# Shaping a minibinder against an ACT domain

The binder covers a patch formed by a helix, the loop that follows it and a neighbouring beta strand on an ACT domain-containing protein from Rhodospirillales. This surface offers nonpolar side chains to lean on and backbone groups that can make hydrogen bonds. All structures and outcomes here are computed predictions, with no experiment to confirm them.

Target sequence: MSLTPFRSAATEPQSSTACFSVHAVADAGVMPRVMEAFAKRGLVPTTWYSTVRNVQRDDLQIDIQVRDMHHDQREKLAAALRRIVGVEVVLTAEKDAVALSA

The starting minibinder, 76 residues long: EDEDEGEDDEDDDYIKTMLKIYKIFMDNHLKQYRQLMRRMKDSGETDEKEEQQLIDFRKEMKKFFKDFLEQRKSKQ

Modelled complex:
């Protein structure tokens, strides 16, 4: 139960870009719900790229970038995206590096 | 906060944000369509499945957005 020191050496740039990679079924209802998740938070993406990879798998991938997003907003948005019916995986990272699990 | 309350800019901001996202989506859709056309030209084959899916997404998004705007402007 040590109290955390106040002097943290972490320096955060003010202009950080959040990246989201949403992997979902290619259902017409998924795309608008993903859009609404950003709009409800007043977030305007700078990039929106969507690709359907395979009709047999109905695999929709949506890559989104948003400027000036705080890490807390990014985590909350990723959680909200994961709750959308049809969304299977949501990856998120800052622009400097794309964090991949596995 | 009856009539004396000014307009609610948050709802307008939400609608404006949805418009911006829609435009970005449509611009990206055009880029994807061009990439598909280039890939088919390069390979010499037509991928009607991918093209149809792009068309379908565009139609669904147009329909959704039209309905979205009507509901927000709806005075019944």

The binder meets the target with two helices. Each candidate introduces mutations into the best binder so far, called the reference, which at first is the starting design.

## Along both binder helices

Candidate 1 is Y14D+Q32N. Binder Y14 rests on target A39 and K40, while binder Q32 touches target Y49 and hydrogen-bonds to the S50 backbone. Is this pair likely to hurt the interaction?

Result: Yes, it is predicted to hurt a great deal. No reliable bound arrangement emerges. Losing an aromatic ring or shortening a hydrogen-bonding side chain could each be responsible.

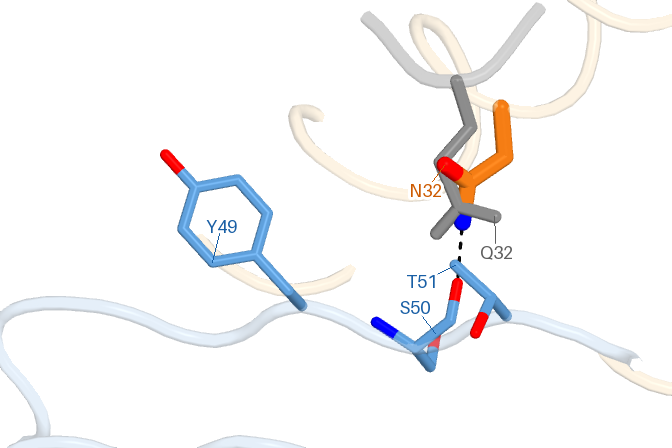
Q32N near target Y49, S50 and T51, with the old side chain gray, the new one orange and target residues blue. These views use one predicted model apiece and draw its polar contacts as dashes; some don't hold up in repeat predictions, and the text doesn't count them.

Candidate 2 is I21E+Q53W. Binder I21 sits among target M35, A39, P45 and W48, and binder Q53 touches target V52. Does the pair strengthen the binder's predicted hold?

Result: No, predicted binding gets far weaker. The binder cannot be placed with confidence. Burying a charge among nonpolar residues is a plausible cause, though the bulky tryptophan may contribute.

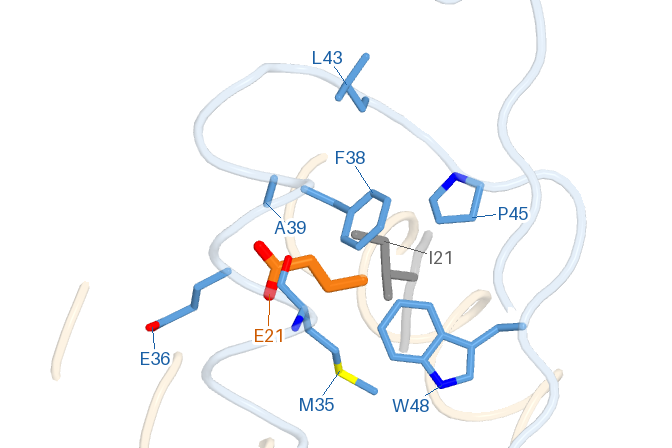
I21E, laid onto the earlier design's pose, among target M35, F38, A39, P45 and W48.

Candidate 3 is Y14F+Q53N, changing the binder residues that meet target A39 and K40 at one end of the patch and V52 at the other. Hypothetically, would it make predicted binding worse or better?

Result: Neither, by prediction, so the reference stays. Binder F14 keeps both contacts and adds target E36, while binder N53 still reaches target V52. The tyrosine hydroxyl appears dispensable here.

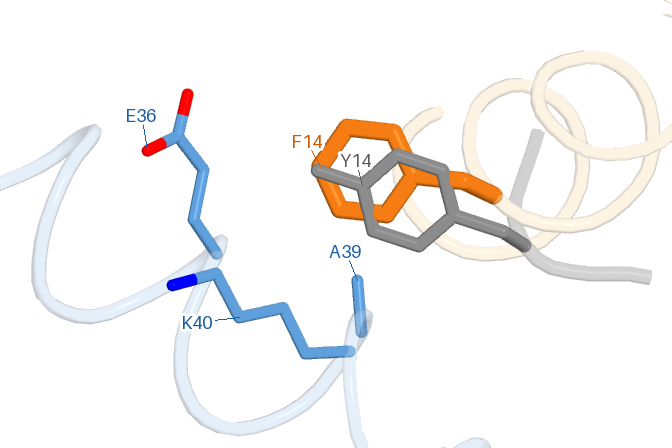
Y14F beside target E36, A39 and K40.

Candidate 4 is K20M+E60Y. Binder K20 lies against target V44, and binder E60 against target A28. Would this variant be expected to bind more weakly than the reference, or more strongly?

Result: Probably neither, and it is set aside. The methionine keeps the contact with target V44, and the tyrosine spreads over target A28, G29 and P32. Binder N28 loses its hydrogen bond to the target S50 backbone, which may offset the added coverage.

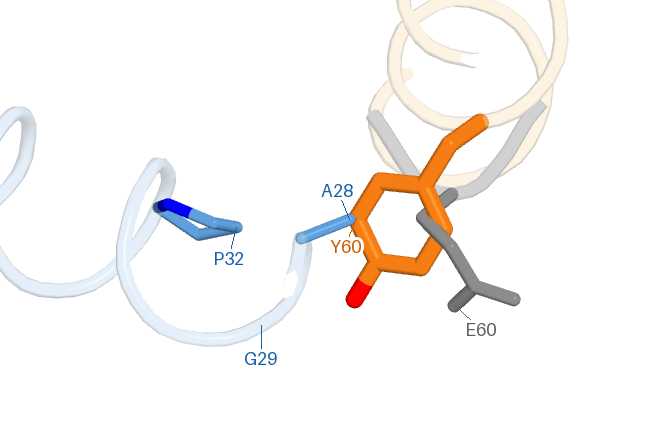
E60Y beside target A28, G29 and P32.

## The middle of the first helix

Candidate 5 is T17N+F25V. Binder T17 touches target A39 and V44, while binder F25 meets target M31, M35 and W48. What happens to predicted affinity?

Result: Predicted affinity rises, and this becomes the reference. The asparagine keeps the same partners, and the valine retains target M35 and W48. Binder I21 gains target F38, while binder F57 loses target L60. A smaller residue at position 25 may let the helix settle better, but neither mutation is tested alone.

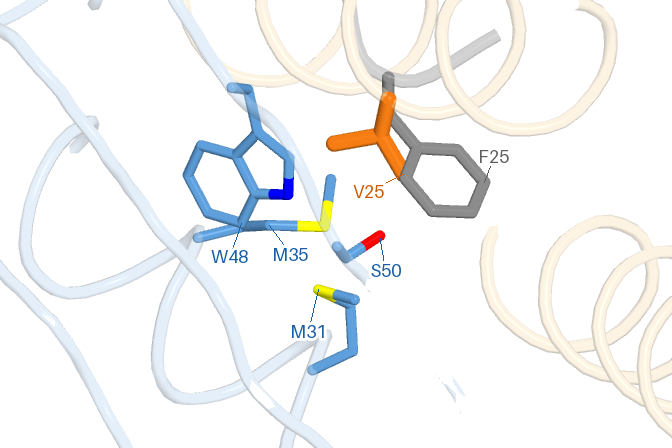
F25V among target M31, M35, W48 and S50.

Candidate 6 is N28D. Binder N28 touches target Y49 and hydrogen-bonds to the backbone of target W48 and S50, as well as the S50 side chain. Is the interaction likely to be reinforced?

Result: No, the modelled interaction is left about as it is, and asparagine stays. Aspartate keeps the bonds to target S50 and rests against W48 and Y49, but loses the W48 backbone bond. Its similar shape and ability to accept hydrogen bonds seem sufficient.

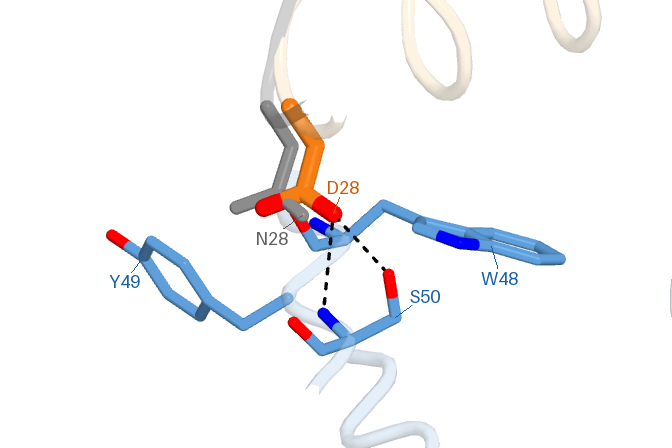
N28D alongside target W48, Y49 and S50.

## Around the target helix

Candidate 7 is F64E, on the binder's second helix, where the phenylalanine touches only target P32. Is introducing a charge here likely to hurt the interaction?

Result: No, it is actually predicted to help greatly, and F64E joins the reference. Glutamate lies across target A28, G29 and P32, despite the like charge of target D27 nearby. Elsewhere, binder N17 gains a hydrogen bond to the target A39 backbone. The amino-terminal end of a helix often favors negative charge, so reaching the start of the target helix may explain the gain.

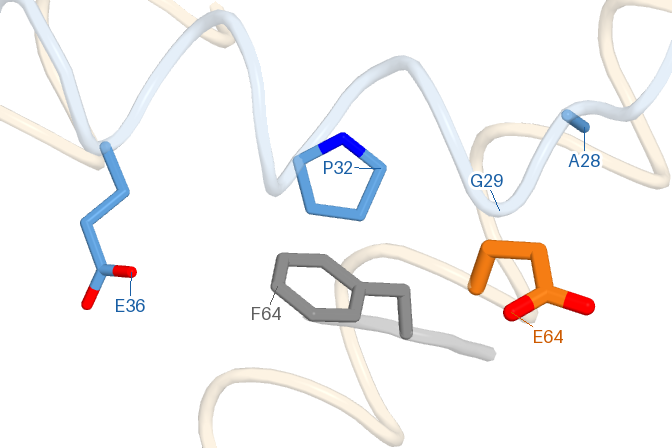
F64E near target A28, G29, P32 and E36.

Candidate 8 is N17W+E64D. Binder N17 touches target A39 and bonds to its backbone, while binder E64 covers target A28, G29 and P32. Does the pair strengthen the modelled hold?

Result: No, modelled binding gets weaker. Tryptophan touches target A39, G42 and V44 but gives up the hydrogen bond, and the shorter aspartate reaches only target A28. Binder Q32 also loses its bond to the target S50 backbone. Any of these losses could matter.

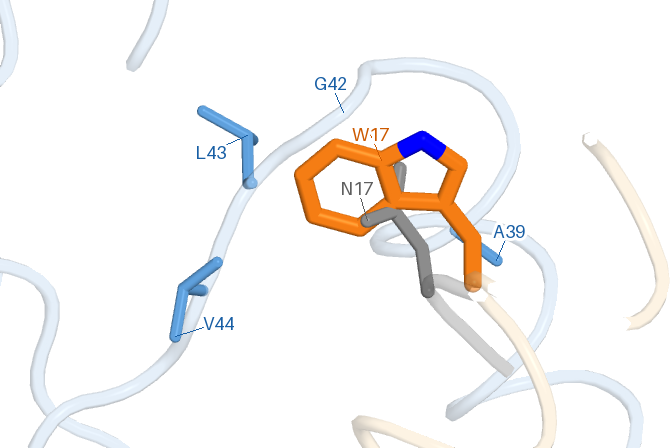
N17W beside target A39, G42, L43 and V44.

Candidate 9 is K20R+F68M. Binder K20 leans on target V44, and binder F68 on target P32 and E36. Would these mutations be expected to make binding worse or better?

Result: Worse, by prediction. Arginine only grazes target V44, although methionine keeps the ring's partners and adds target R33. Binder R72 loses its salt bridge to target E36, and binder Q32 its contact with target Y49. The cost cannot be assigned to either mutation.

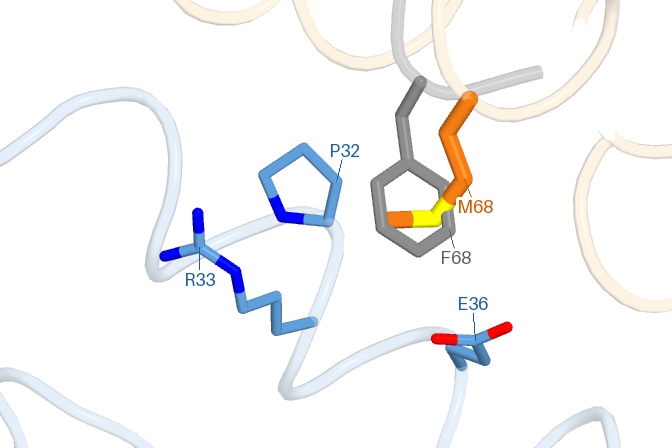
F68M beside target P32, R33 and E36.

Candidate 10 is M18F+I24L. Binder M18 lies on target M35, E36 and A39, while binder I24 just brushes target V44, P45 and W48. Is this variant predicted to bind more weakly than the reference, or more strongly?

Result: More weakly, as modelled. Phenylalanine adds target P32 and leucine settles on target P45, but binder N17 loses its bond to the target A39 backbone. The rigid ring may shift the helix enough to outweigh the extra contact.

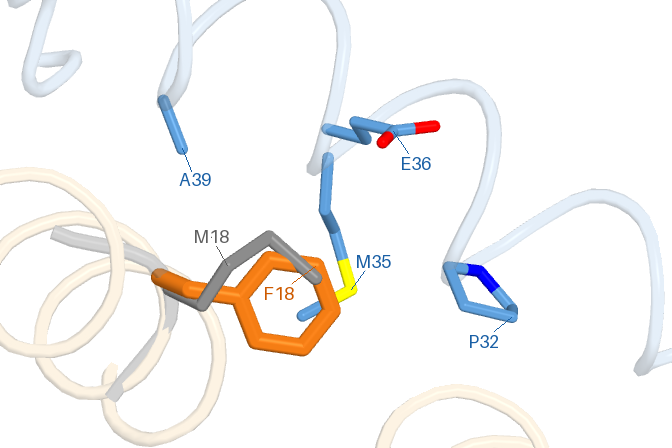
M18F against target P32, M35, E36 and A39.

Candidate 11 is I21M. Binder I21 now nestles among target M35, F38, A39, V44, P45 and W48. What happens to computed affinity when methionine takes its place?

Result: Computed affinity falls. Methionine retains all these partners except target V44. Being nonpolar is apparently not enough, and the pocket probably prefers isoleucine's compact, branched shape to a flexible chain.

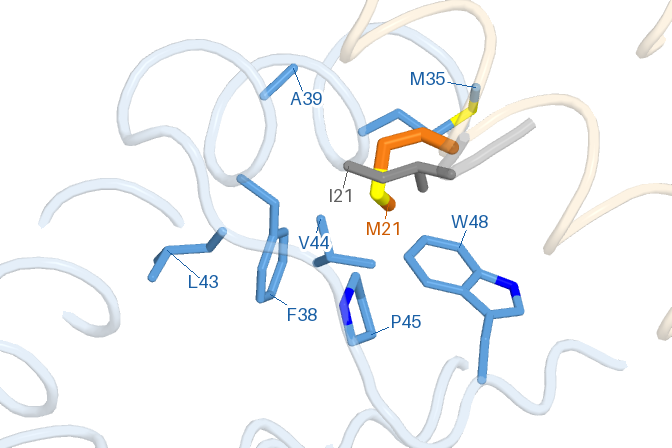
I21M among target M35, F38, A39, V44, P45 and W48.

## The target strand and its neighbours

Candidate 12 is N28V+E64A. Binder N28 touches target W48 and Y49 and bonds to the W48 and S50 backbone, while binder E64 spans target A28, G29 and P32. Is the interaction likely to be reinforced?

Result: No, it is expected to be undermined. Valine's side chain cannot hydrogen-bond and touches only target Y49. Alanine lacks the charge and no longer reaches target G29. Either missing polar group could explain the decline.

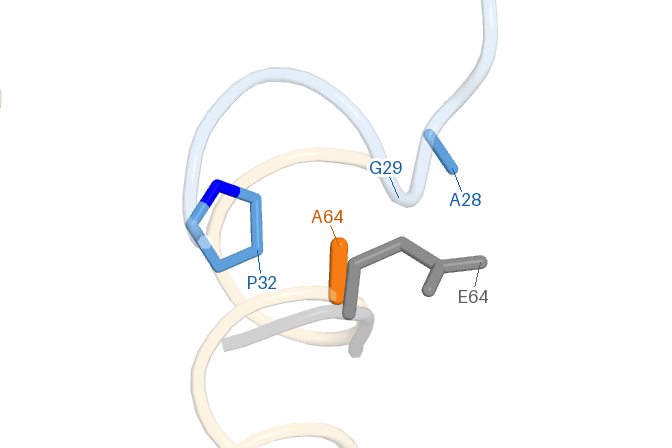
E64A beside target A28, G29 and P32.

Candidate 13 is N28L+E64I, which puts larger nonpolar residues in place of the same strand-bonding asparagine and helix-facing glutamate. Is this likely to hurt the interaction?

Result: Yes, it is predicted to hurt severely. The modelled complex is too uncertain to show new contacts. Together with the previous candidate, this suggests that nonpolar bulk cannot replace polar chemistry at one or both positions.

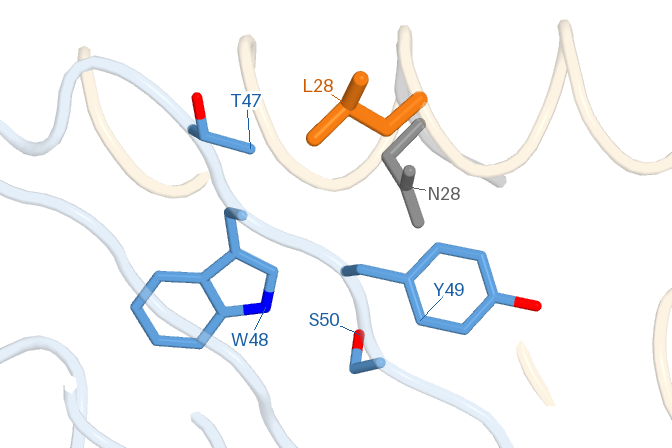
N28L, laid onto the earlier design's pose, beside target T47, W48, Y49 and S50.

Candidate 14 is M61S+R72Y. Binder M61 touches target M31, and binder R72 forms a salt bridge with target E36. Does the pair strengthen the predicted hold?

Result: Yes, predicted binding strengthens, and both mutations enter the reference. Their own contacts do not explain it: serine only skims target A28 and M31, and tyrosine has no consistent target partner. The benefit may be indirect, since binder H29 and Q32 gain hydrogen bonds to target S50 and T51 respectively, and binder F57 now touches target S50.

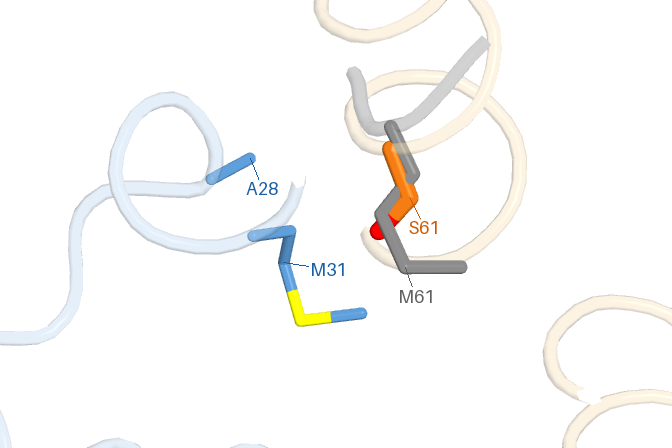
M61S near target A28 and M31.

Candidate 15 is Q32T. Binder Q32 rests on target Y49 and hydrogen-bonds to target T51 and the S50 backbone. Hypothetically, would threonine make predicted binding worse or better?

Result: Worse, as modelled. Threonine scarcely reaches target Y49 and makes neither bond, and binder H29 loses its bond to the target S50 backbone. Glutamine's length seems important, which also fits the outcome of the candidate containing Q32N.

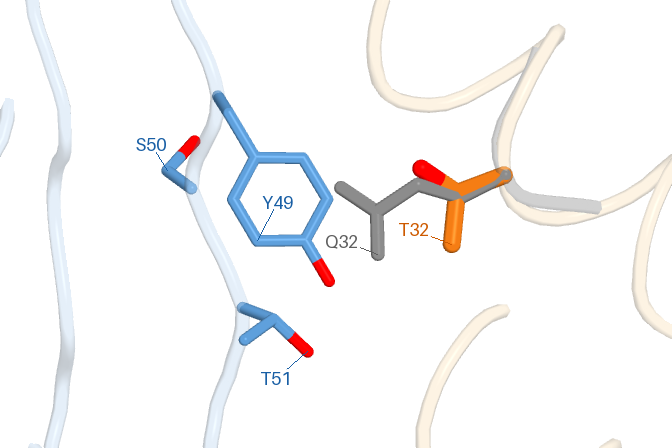
Q32T beside target Y49, S50 and T51.

Candidate 16 is I24L alone, where the isoleucine makes only glancing contact with target V44, P45 and W48. Is binding expected to be weaker than that of the reference, or stronger?

Result: Probably roughly equal, so isoleucine stays. Leucine rests on target P45, while binder I21 loses target F38. This tolerance points to M18F as the likelier problem in candidate 10, although the reference has since changed.

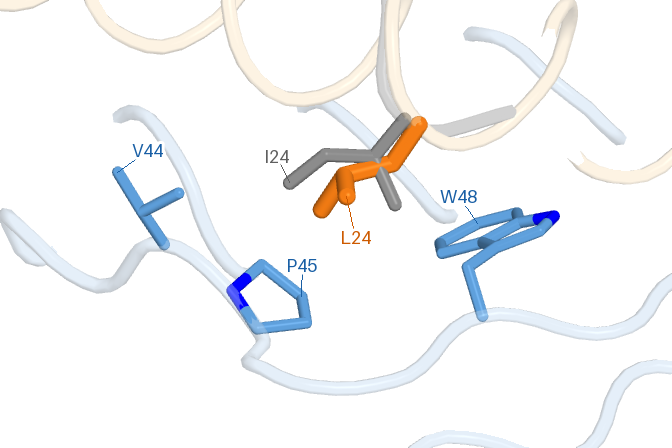
I24L near target V44, P45 and W48.

Candidate 17 is H29N+K62H. Binder H29 hydrogen-bonds to both the backbone and side chain of target S50, whereas binder K62 has no lasting target contact. What happens to predicted affinity?

Result: Predicted affinity falls sharply. Asparagine hardly reaches target S50, binder F57 loses that contact too, and binder H62 still has no regular target partner. The lost hydrogen bonds are the likeliest cause, though H29N is not tested alone.

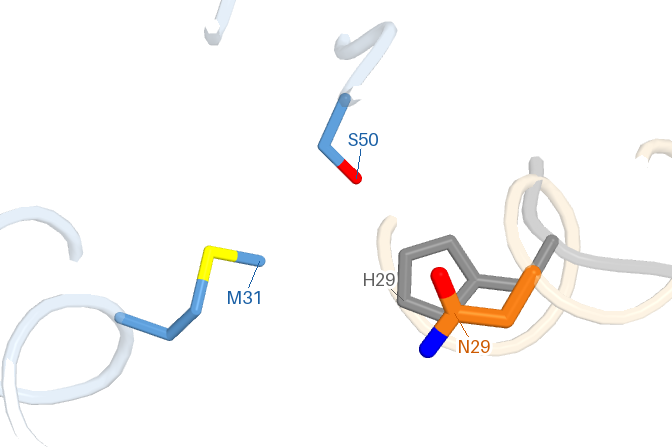
H29N near target M31 and S50.

## What this surface wants from a binder

The best design overall is candidate 14. It carries T17N+F25V+M61S+F64E+R72Y, has a confidently modelled interface and is predicted to bind far better than the start.

Final sequence: EDEDEGEDDEDDDYIKNMLKIYKIVMDNHLKQYRQLMRRMKDSGETDEKEEQQLIDFRKESKKEFKDFLEQYKSKQ

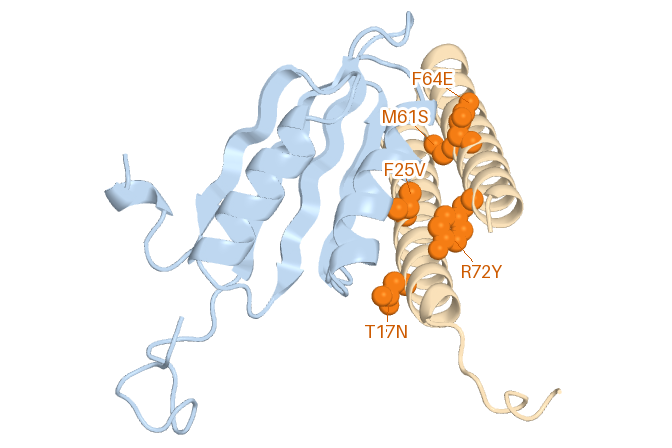
The final complex, with the target pale blue, the binder pale orange and side chains that differ from the start as orange spheres.

The predictions favor a closely fitted nonpolar core. Binder I21 fills the pocket around target M35, A39 and W48, flanked by binder M18 and V25, with an aromatic ring at position 14. On the binder's second helix, F57, F65 and F68 extend the nonpolar contact.

Around that core, they favor polar side chains of suitable reach. The target strand suits asparagine or aspartate at binder position 28, histidine at 29 and glutamine at 32. Binder N17 bonds to the far end of the target helix, and glutamate at binder position 64, by that helix's start, gives the clearest predicted gain from a single mutation.

The predictions argue against methionine at binder position 21 and shorter side chains at 32. Less directly, through paired mutations, they disfavor negative charge at 14 or 21, bulky rings at 17 or 18, nonpolar residues at 28, and replacing H29 or E64. On this surface, extra contact tends not to pay when it costs a hydrogen bond to the target's backbone.